# Design review of a minibinder against a bacterial cupin

The starting design was a 94-residue minibinder that laid its first strand along a loop of the target, a bacterial cupin. All structures and changes in binding described here were predicted, not measured.

Target sequence: MGRTHQPGQSEFKATLPENIDWKPFPAFPSSVRLAVVVGQPAEAAPYVIRVKVPSGVKLMPHSHPEDRVYTVISGIFYIGLGDQFDGGKLQAYPPGSVIVLPGDTSHFHWAKSGEYVTQVTAIGPLGLEYLDPNDDPRNRGDHRGDRD

Starting binder sequence: MSRRYSDEELVELLREALRKAKEAAGTEDLKPHKLLQQVKRMIEEQTGGKIRVKVYYMIDGSSRYVVKYRGETYRFDDPEEFLEKLRELLRRAR

Folding the sequences together gives this model.
């Protein structure tokens, strides 16, 4: 083998906006959608995902092991740093903004001004830890999400 | 506030909390996860913020362990290597 490409990057490929494959993501609230655009986030290799957060939805304080670069695709992205959700610490980022979030940085975000979409570029594998385990949707069996 | 636990006691509390959280994975039992959170908080508080522990649940189902010491980050896939490093850092944080 003369040359090795990163997974998912060995061929020219374009993904049109209408072909983005939005799916629920277990580690985010049930109304949030995530799409894998490049690579596989479970692998130790580059990935590109998009995350769509409906109006009013909050993602409570959490961190990721990998460094991440966010690009705001649409809407206003409100993000703050810290271990506790604090609306007073949110900063607003319009479409086109580029945000570097180092790994192991506790953060929270909120679709305060309507739905937003971000694109995340990182080196996987993707991981998460919520500061409060009660906020982790993966820990929410029948006690909270199923009682609506 | 008083420091109530030796370095070895903190390491053993964390080892037990990790074991129980792994056993509870895929269940609705939050008690082991809350214990793990409590132990991580005790370590941070008892070391005056010098040591911070993170336990990541990877989307492939594996776990990864991180200890941060005064801005330096140590990462592990193996919980015993992680606990050994934690023991070393607890000594240095004194």
């Amino acid at each position: 083998m003369g040359r090795t490409h990163q997974p998912g990057q060995s061929e020219f490929k374009a993904t049109l906006p209408e072909n983005i494959d939005w799916k629920p993501f277990p580690a985010f609230p049930s109304s949030v959608r995530l799409a894998v655009v490049v690579g596989q986030p479970a692998e130790a290799a580059p990935y590109v995902i998009r995350v769509k957060v409906p109006s009013g939805v909050k993602l409570m304080p959490h961190s990721h092991p990998e460094d991440r670069v966010y690009t705001v695709i649409s809407g206003i992205f409100y993000i703050g740093l810290g271990d506790q959700f604090d609306g007073g610490k949110l900063q607003a980022y319009p479409p086109g903004s580029v945000i570097v979030l180092p790994g192991d940085t506790s953060h929270f975000h909120w679709a305060k001004s309507g739905e937003y979409v971000t694109q995340v570029t990182a080196i996987g594998p993707l991981g998460l830890e919520y500061l409060d385990p009660n906020d982790d949707p993966r820990n929410r069996g029948d006690h909270r999400g199923d009682r609506d | 506030m008083s420091r109530r636990y030796s370095d070895e006691e903190l390491v053993e509390l964390l080892r037990e909390a990790l074991r129980k959280a792994k056993e509870a994975a895929g269940t609705e039992d939050l008690k082991p996860h809350k214990l793990l959170q409590q132990v991580k908080r005790m370590i941070e508080e008892q070391t005056g913020g010098k040591i911070r522990v993170k336990v990541y649940y990877m989307i492939d189902g594996s776990s990864r362990y991180v200890v941060k010491y005064r801005g330096e980050t140590y990462r592990f896939d193996d919980p015993e290597e992680f606990l050994e490093k934690l023991r070393e850092l607890l000594r240095r944080a004194r």

Binder V55, Y57 and I59 made backbone hydrogen bonds with target E129, L128 and L126, respectively. Binder Y56 lay against target S63, H64 and P65, while R52 and R75 formed salt bridges with target D83 and D104. The binder's second helix reached target E129, L131, P133 and N139. This design was the first reference, and each variant was built from and compared with the reference at the time.

## Strand 1 and its neighbours

K34G and Y56L were examined together, and predicted binding worsened sharply. On strand 1, Y56 had hydrogen-bonded to target S63, D104 and the H64 backbone while packing broadly around them; leucine reached only target P65. K34, on helix 2, had merely grazed the target, so the lost tyrosine was the likelier cause.

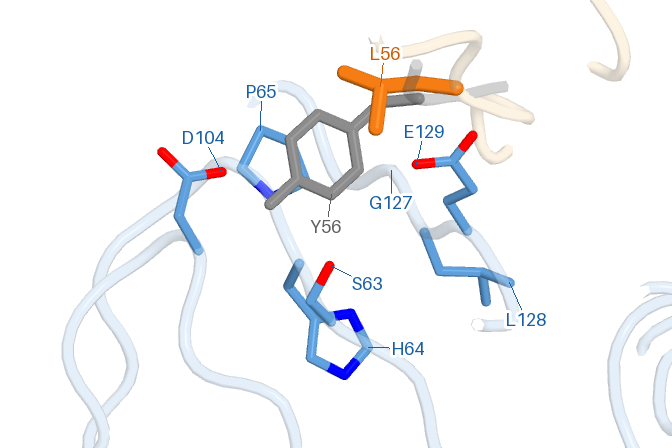
Y56L beside target S63, H64, P65 and D104, with the old side chain gray, the new one orange and target residues blue. Dashes in these pictures mark polar contacts in a single prediction; the text goes by what most predictions agree on, which may be fewer bonds.

With R52S and R64Y, expected binding went far down. No reliable pose emerged, leaving the new contacts unknown. On strand 1, R52 had bridged to target D83 and hydrogen-bonded to S106, and on strand 2, R64 had rested on target P125. Serine could not supply that salt bridge, although either substitution may have contributed.

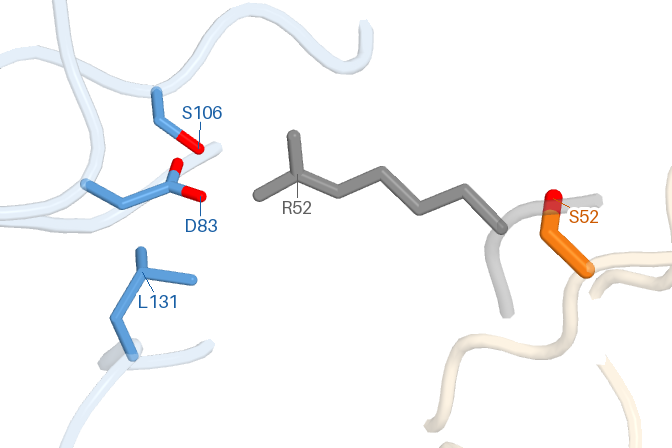
R52S with target D83, S106 and L131.

The K54M and Y56E variant's modelled grip was far looser than before, and its placement was uncertain. Methionine lacked the amine through which K54 had bonded to target S63 and S106. Glutamate replaced an aromatic ring with a negative charge, plausibly a poor match for target D104 and E129.

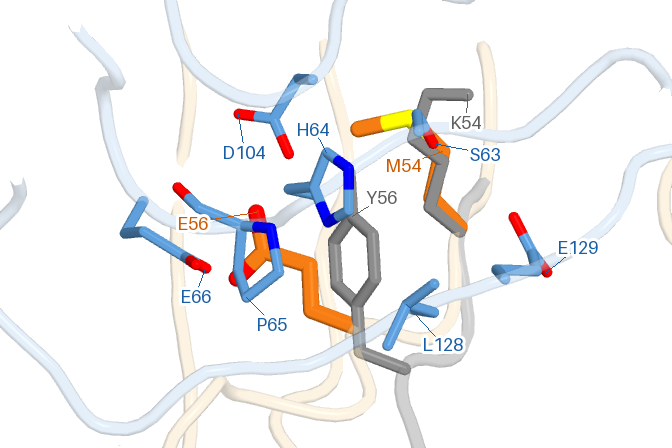
Y56E and K54M, laid onto the reference pose, with target S63, H64, P65, D104 and E129.

In the K40F and Y56F variant, the predicted interaction was greatly weakened, with no dependable pose. Phenylalanine kept the ring at position 56 but lacked its hydrogen-bonding hydroxyl, while K40F removed the helix 2 charge that had paired with target E129. The two losses could not be separated, and the starting design remained the reference.

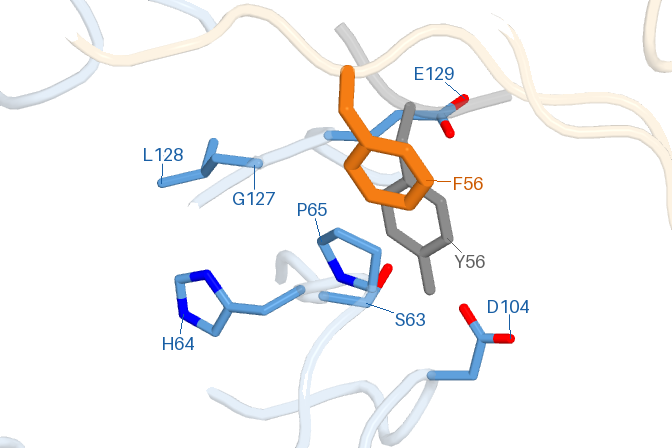
Y56F with target S63, H64, P65 and D104.

## Helix 2 and the adjoining strand

The next substitutions were E28G and L30I, and computed binding improved. On helix 2, L30 had touched target N139, and the branched isoleucine reached N134 as well. In the preceding loop, glycine gave up most of E28's contact with target G141. A better fit at position 30 or a freer loop may have helped, despite small contact losses on strand 1. This variant became the reference.

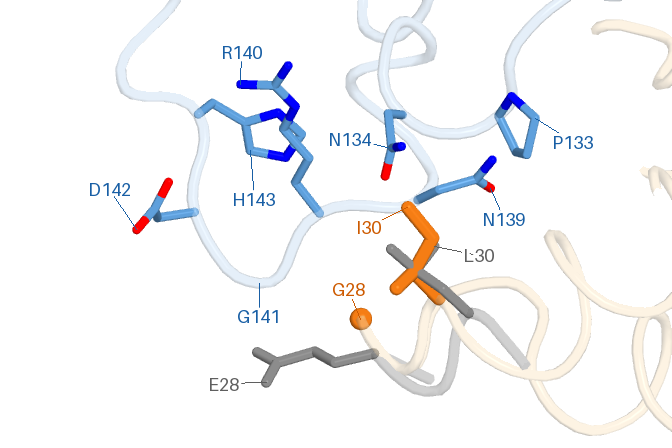
L30I and E28G with target P133, N134, N139 and G141.

Predicted binding went down with I30M and V55R. Methionine kept the contacts of I30 and added target P133, and arginine preserved strand 1's backbone bond to target E129. Binder K54 lost its packing against target D104, but the contacts offered no clear explanation for the decline.

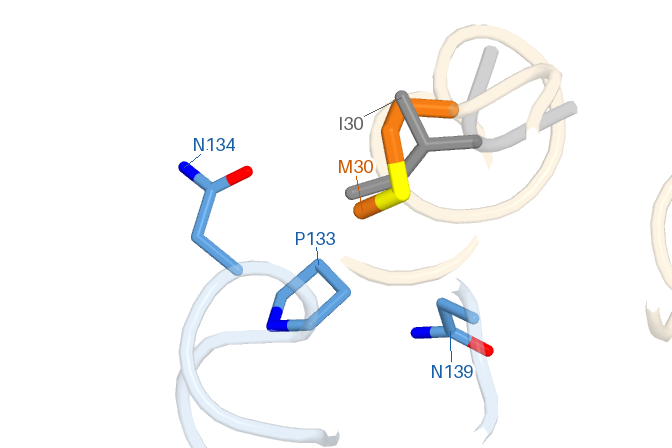
I30M with target P133, N134 and N139.

The Q37H and M58Y variant was expected to hold the target much more loosely. On helix 2, histidine reproduced glutamine's contacts with target L131 and P133. On strand 1, tyrosine covered target P65, P125 and G127 as methionine had, and added L126, but binder I59 lost its backbone bond to L126. The bulkier ring may have disturbed the strand pairing.

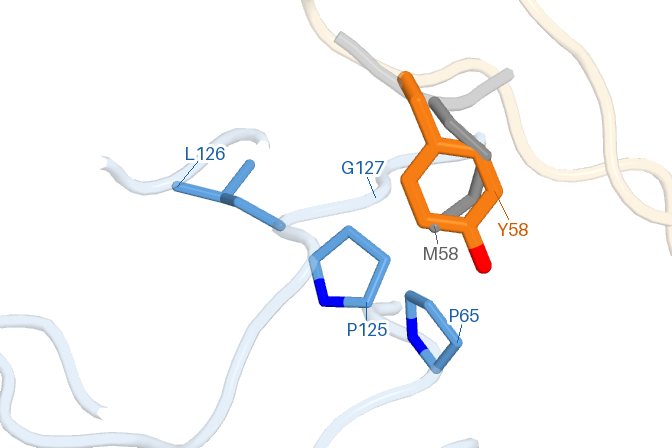
M58Y with target P65, P125, L126 and G127.

## The middle of strand 1

With Q37H, K54F and Y56E, the modelled interaction was severely weakened. The binder could not be placed with confidence. Histidine had retained position 37's contacts in the previous variant, so suspicion fell on strand 1, where both replaced side chains had engaged target S63 and D104.

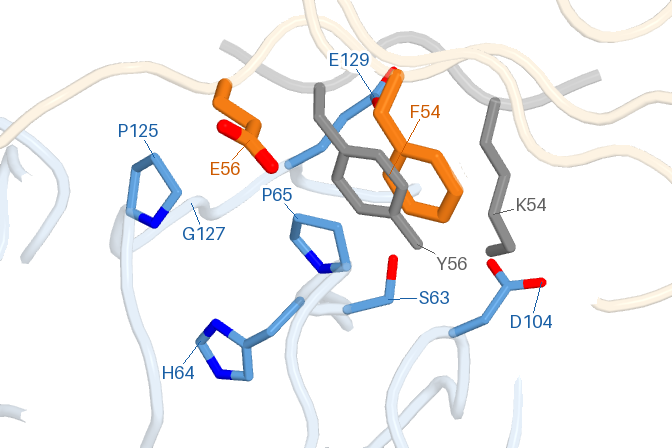
Y56E and K54F with target S63, H64, P65, D104 and E129.

For Y56L with Y57S, the predicted consequence was far worse binding. Leucine again kept only target P65 from the tyrosine's set of partners. Serine retained the backbone pairing with target L128 and hydrogen-bonded to R138. Binder R52, K54 and V55 also lost polar contacts, suggesting that the disruption spread along the strand.

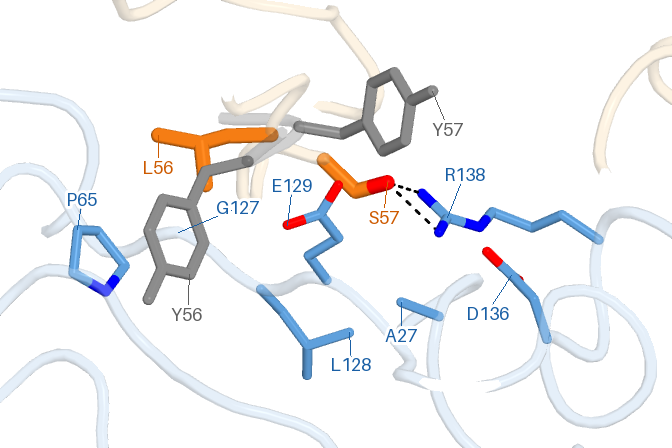
Y56L and Y57S with target P65, L128, E129 and R138.

Computed binding fell with Y56L and R64Y. The pose shifted, and leucine lay against target P65, G127, L128 and E129, without the tyrosine's hydrogen bonds. Where R64 had touched target P125, Y64 packed against L126 and G127 and bonded to the L126 backbone. These contacts may have made the decline milder than in the other Y56L variants, though binder R52 again lost target D83.

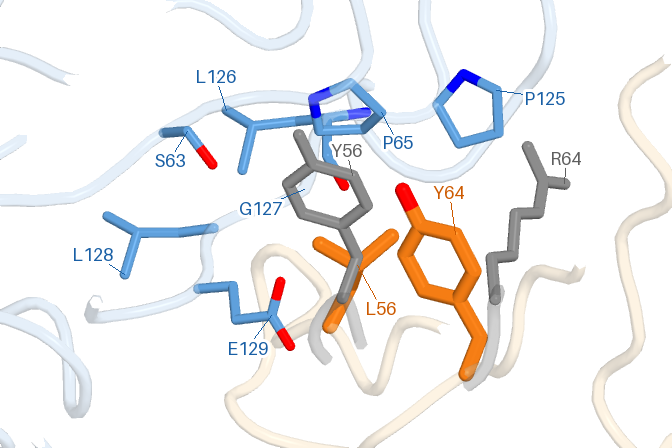
Y56L and R64Y with target P65, P125, L126, G127 and E129.

## Around target S63, D83 and D104

The I30S and K54L variant's predicted grip was much looser than the reference's. Serine gave up isoleucine's packing and only brushed target N139. Leucine lost lysine's hydrogen bond to target S63 and its contact with D104. Both sites thinned, and binder Q37 also traded its bond to the target L131 backbone for one to E129, so no single cause stood out.

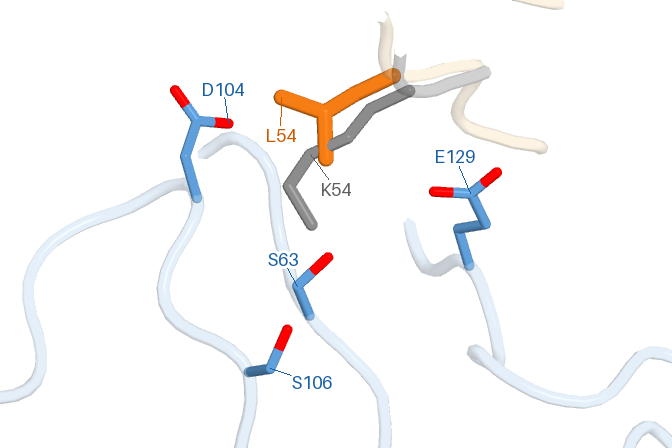
K54L with target S63, D104, S106 and E129.

In the R52K, D60Q and K68E variant, the computed interaction was greatly weakened. Lysine kept the charge at position 52 but lost the salt bridge to target D83, suggesting that arginine's reach mattered. On strand 2, E68 replaced a glancing contact with a negative charge near target D104, probably causing repulsion. Loop position 60 stayed peripheral. The reference still carried only E28G and L30I.

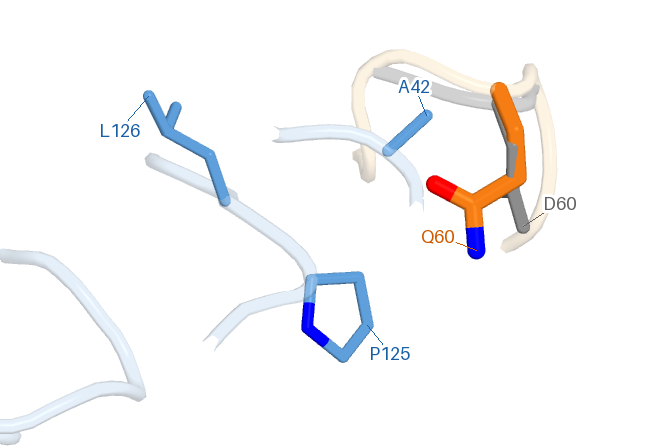
D60Q with target A42, P125 and L126.

## Along the target from P125 to N139

H33Q, I59V and R64K came together, and predicted binding improved. On helix 2, glutamine kept target P133 but lost histidine's contacts with N139. In the loop after strand 1, valine let go of target P41 while retaining the nonpolar F25, A42 and L126 and the backbone bond to L126. K64 only skimmed target P125. Elsewhere, binder K54 gained a salt bridge to target E129, and binder I30 reached P133. Since the substituted residues themselves lost contacts, the benefit may have been indirect. All three substitutions entered the reference.

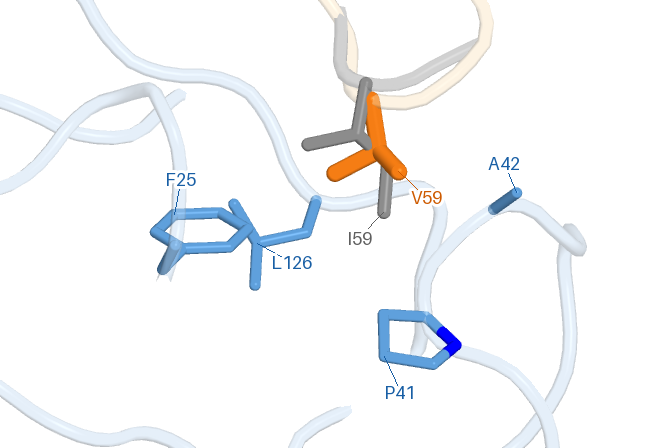
I59V with target F25, P41, A42 and L126.

Expected binding dropped steeply with Y56R and M58V, and no trustworthy pose was found. Arginine removed the ring that had sat against target H64 and P65, and valine may have been too short to span target P65, P125 and G127 as methionine had.

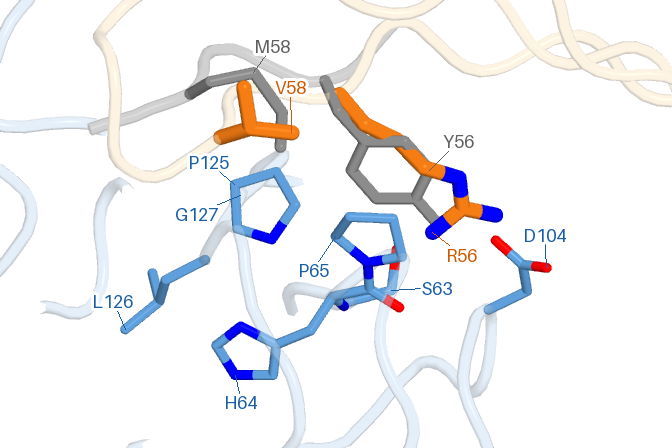
Y56R and M58V, laid onto the reference pose, with target S63, H64, P65, D104, P125 and G127.

The K54R and Y57R variant's modelled grip was tighter than before. R54 exchanged lysine's bonds with target S63 and E129 for hydrogen bonds to S106 and the D104 backbone. R57 kept the backbone bonds to target L128 and R138, and added a salt bridge to D136, a hydrogen bond to N139 and packing against R138. The new contacts apparently outweighed the nearby positive charge of target R138, though neither substitution was tested alone. Both were kept.

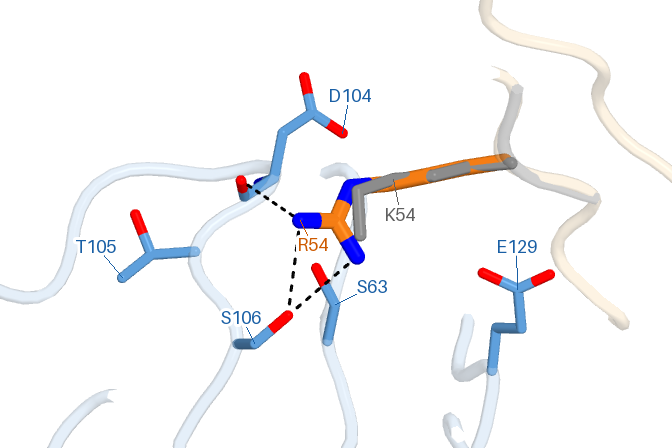
K54R with target S63, D104, S106 and E129.

## The interface as a whole

The best design combined E28G, L30I, H33Q, K54R, Y57R, I59V and R64K. It was predicted to bind far better than the start, with a confidently modelled interface.

Final binder sequence: MSRRYSDEELVELLREALRKAKEAAGTGDIKPQKLLQQVKRMIEEQTGGKIRVRVYRMVDGSSKYVVKYRGETYRFDDPEEFLEKLRELLRRAR

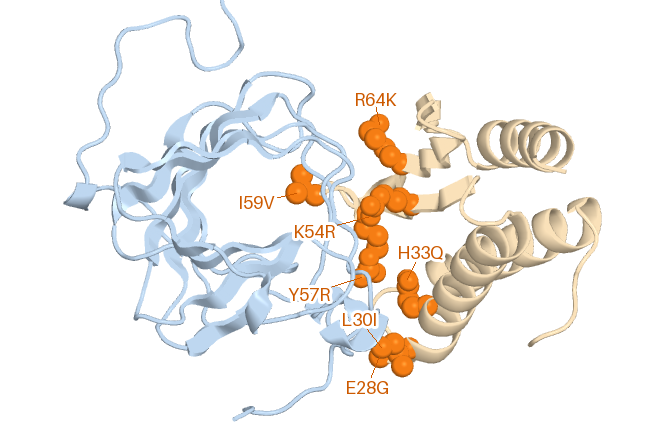
The final complex, with the target pale blue, the binder pale orange and side chains that differ from the start as orange spheres.

The predictions favored a binder whose backbone at positions 55, 57 and 59 paired with the target's L126 to E129 loop, with tyrosine at 56 supplying both a ring for packing and a hydroxyl for hydrogen bonds. Every variant lacking that tyrosine fared worse, although each carried other substitutions too. Moderately sized nonpolar side chains suited the flanks: isoleucine at 30, methionine at 58, and valine or isoleucine at 59.

They also favored long, positive side chains facing the target's acids: binder K40 at target E129, R52 at D83, R54 and R75 at D104, and R57 at D136. With the caution that these edits came in combinations, they argued against acidic residues near target D104, nonpolar residues at binder position 54, shorter side chains at 52, serine at 30, and bulk at 58 that cost the neighbouring backbone bond.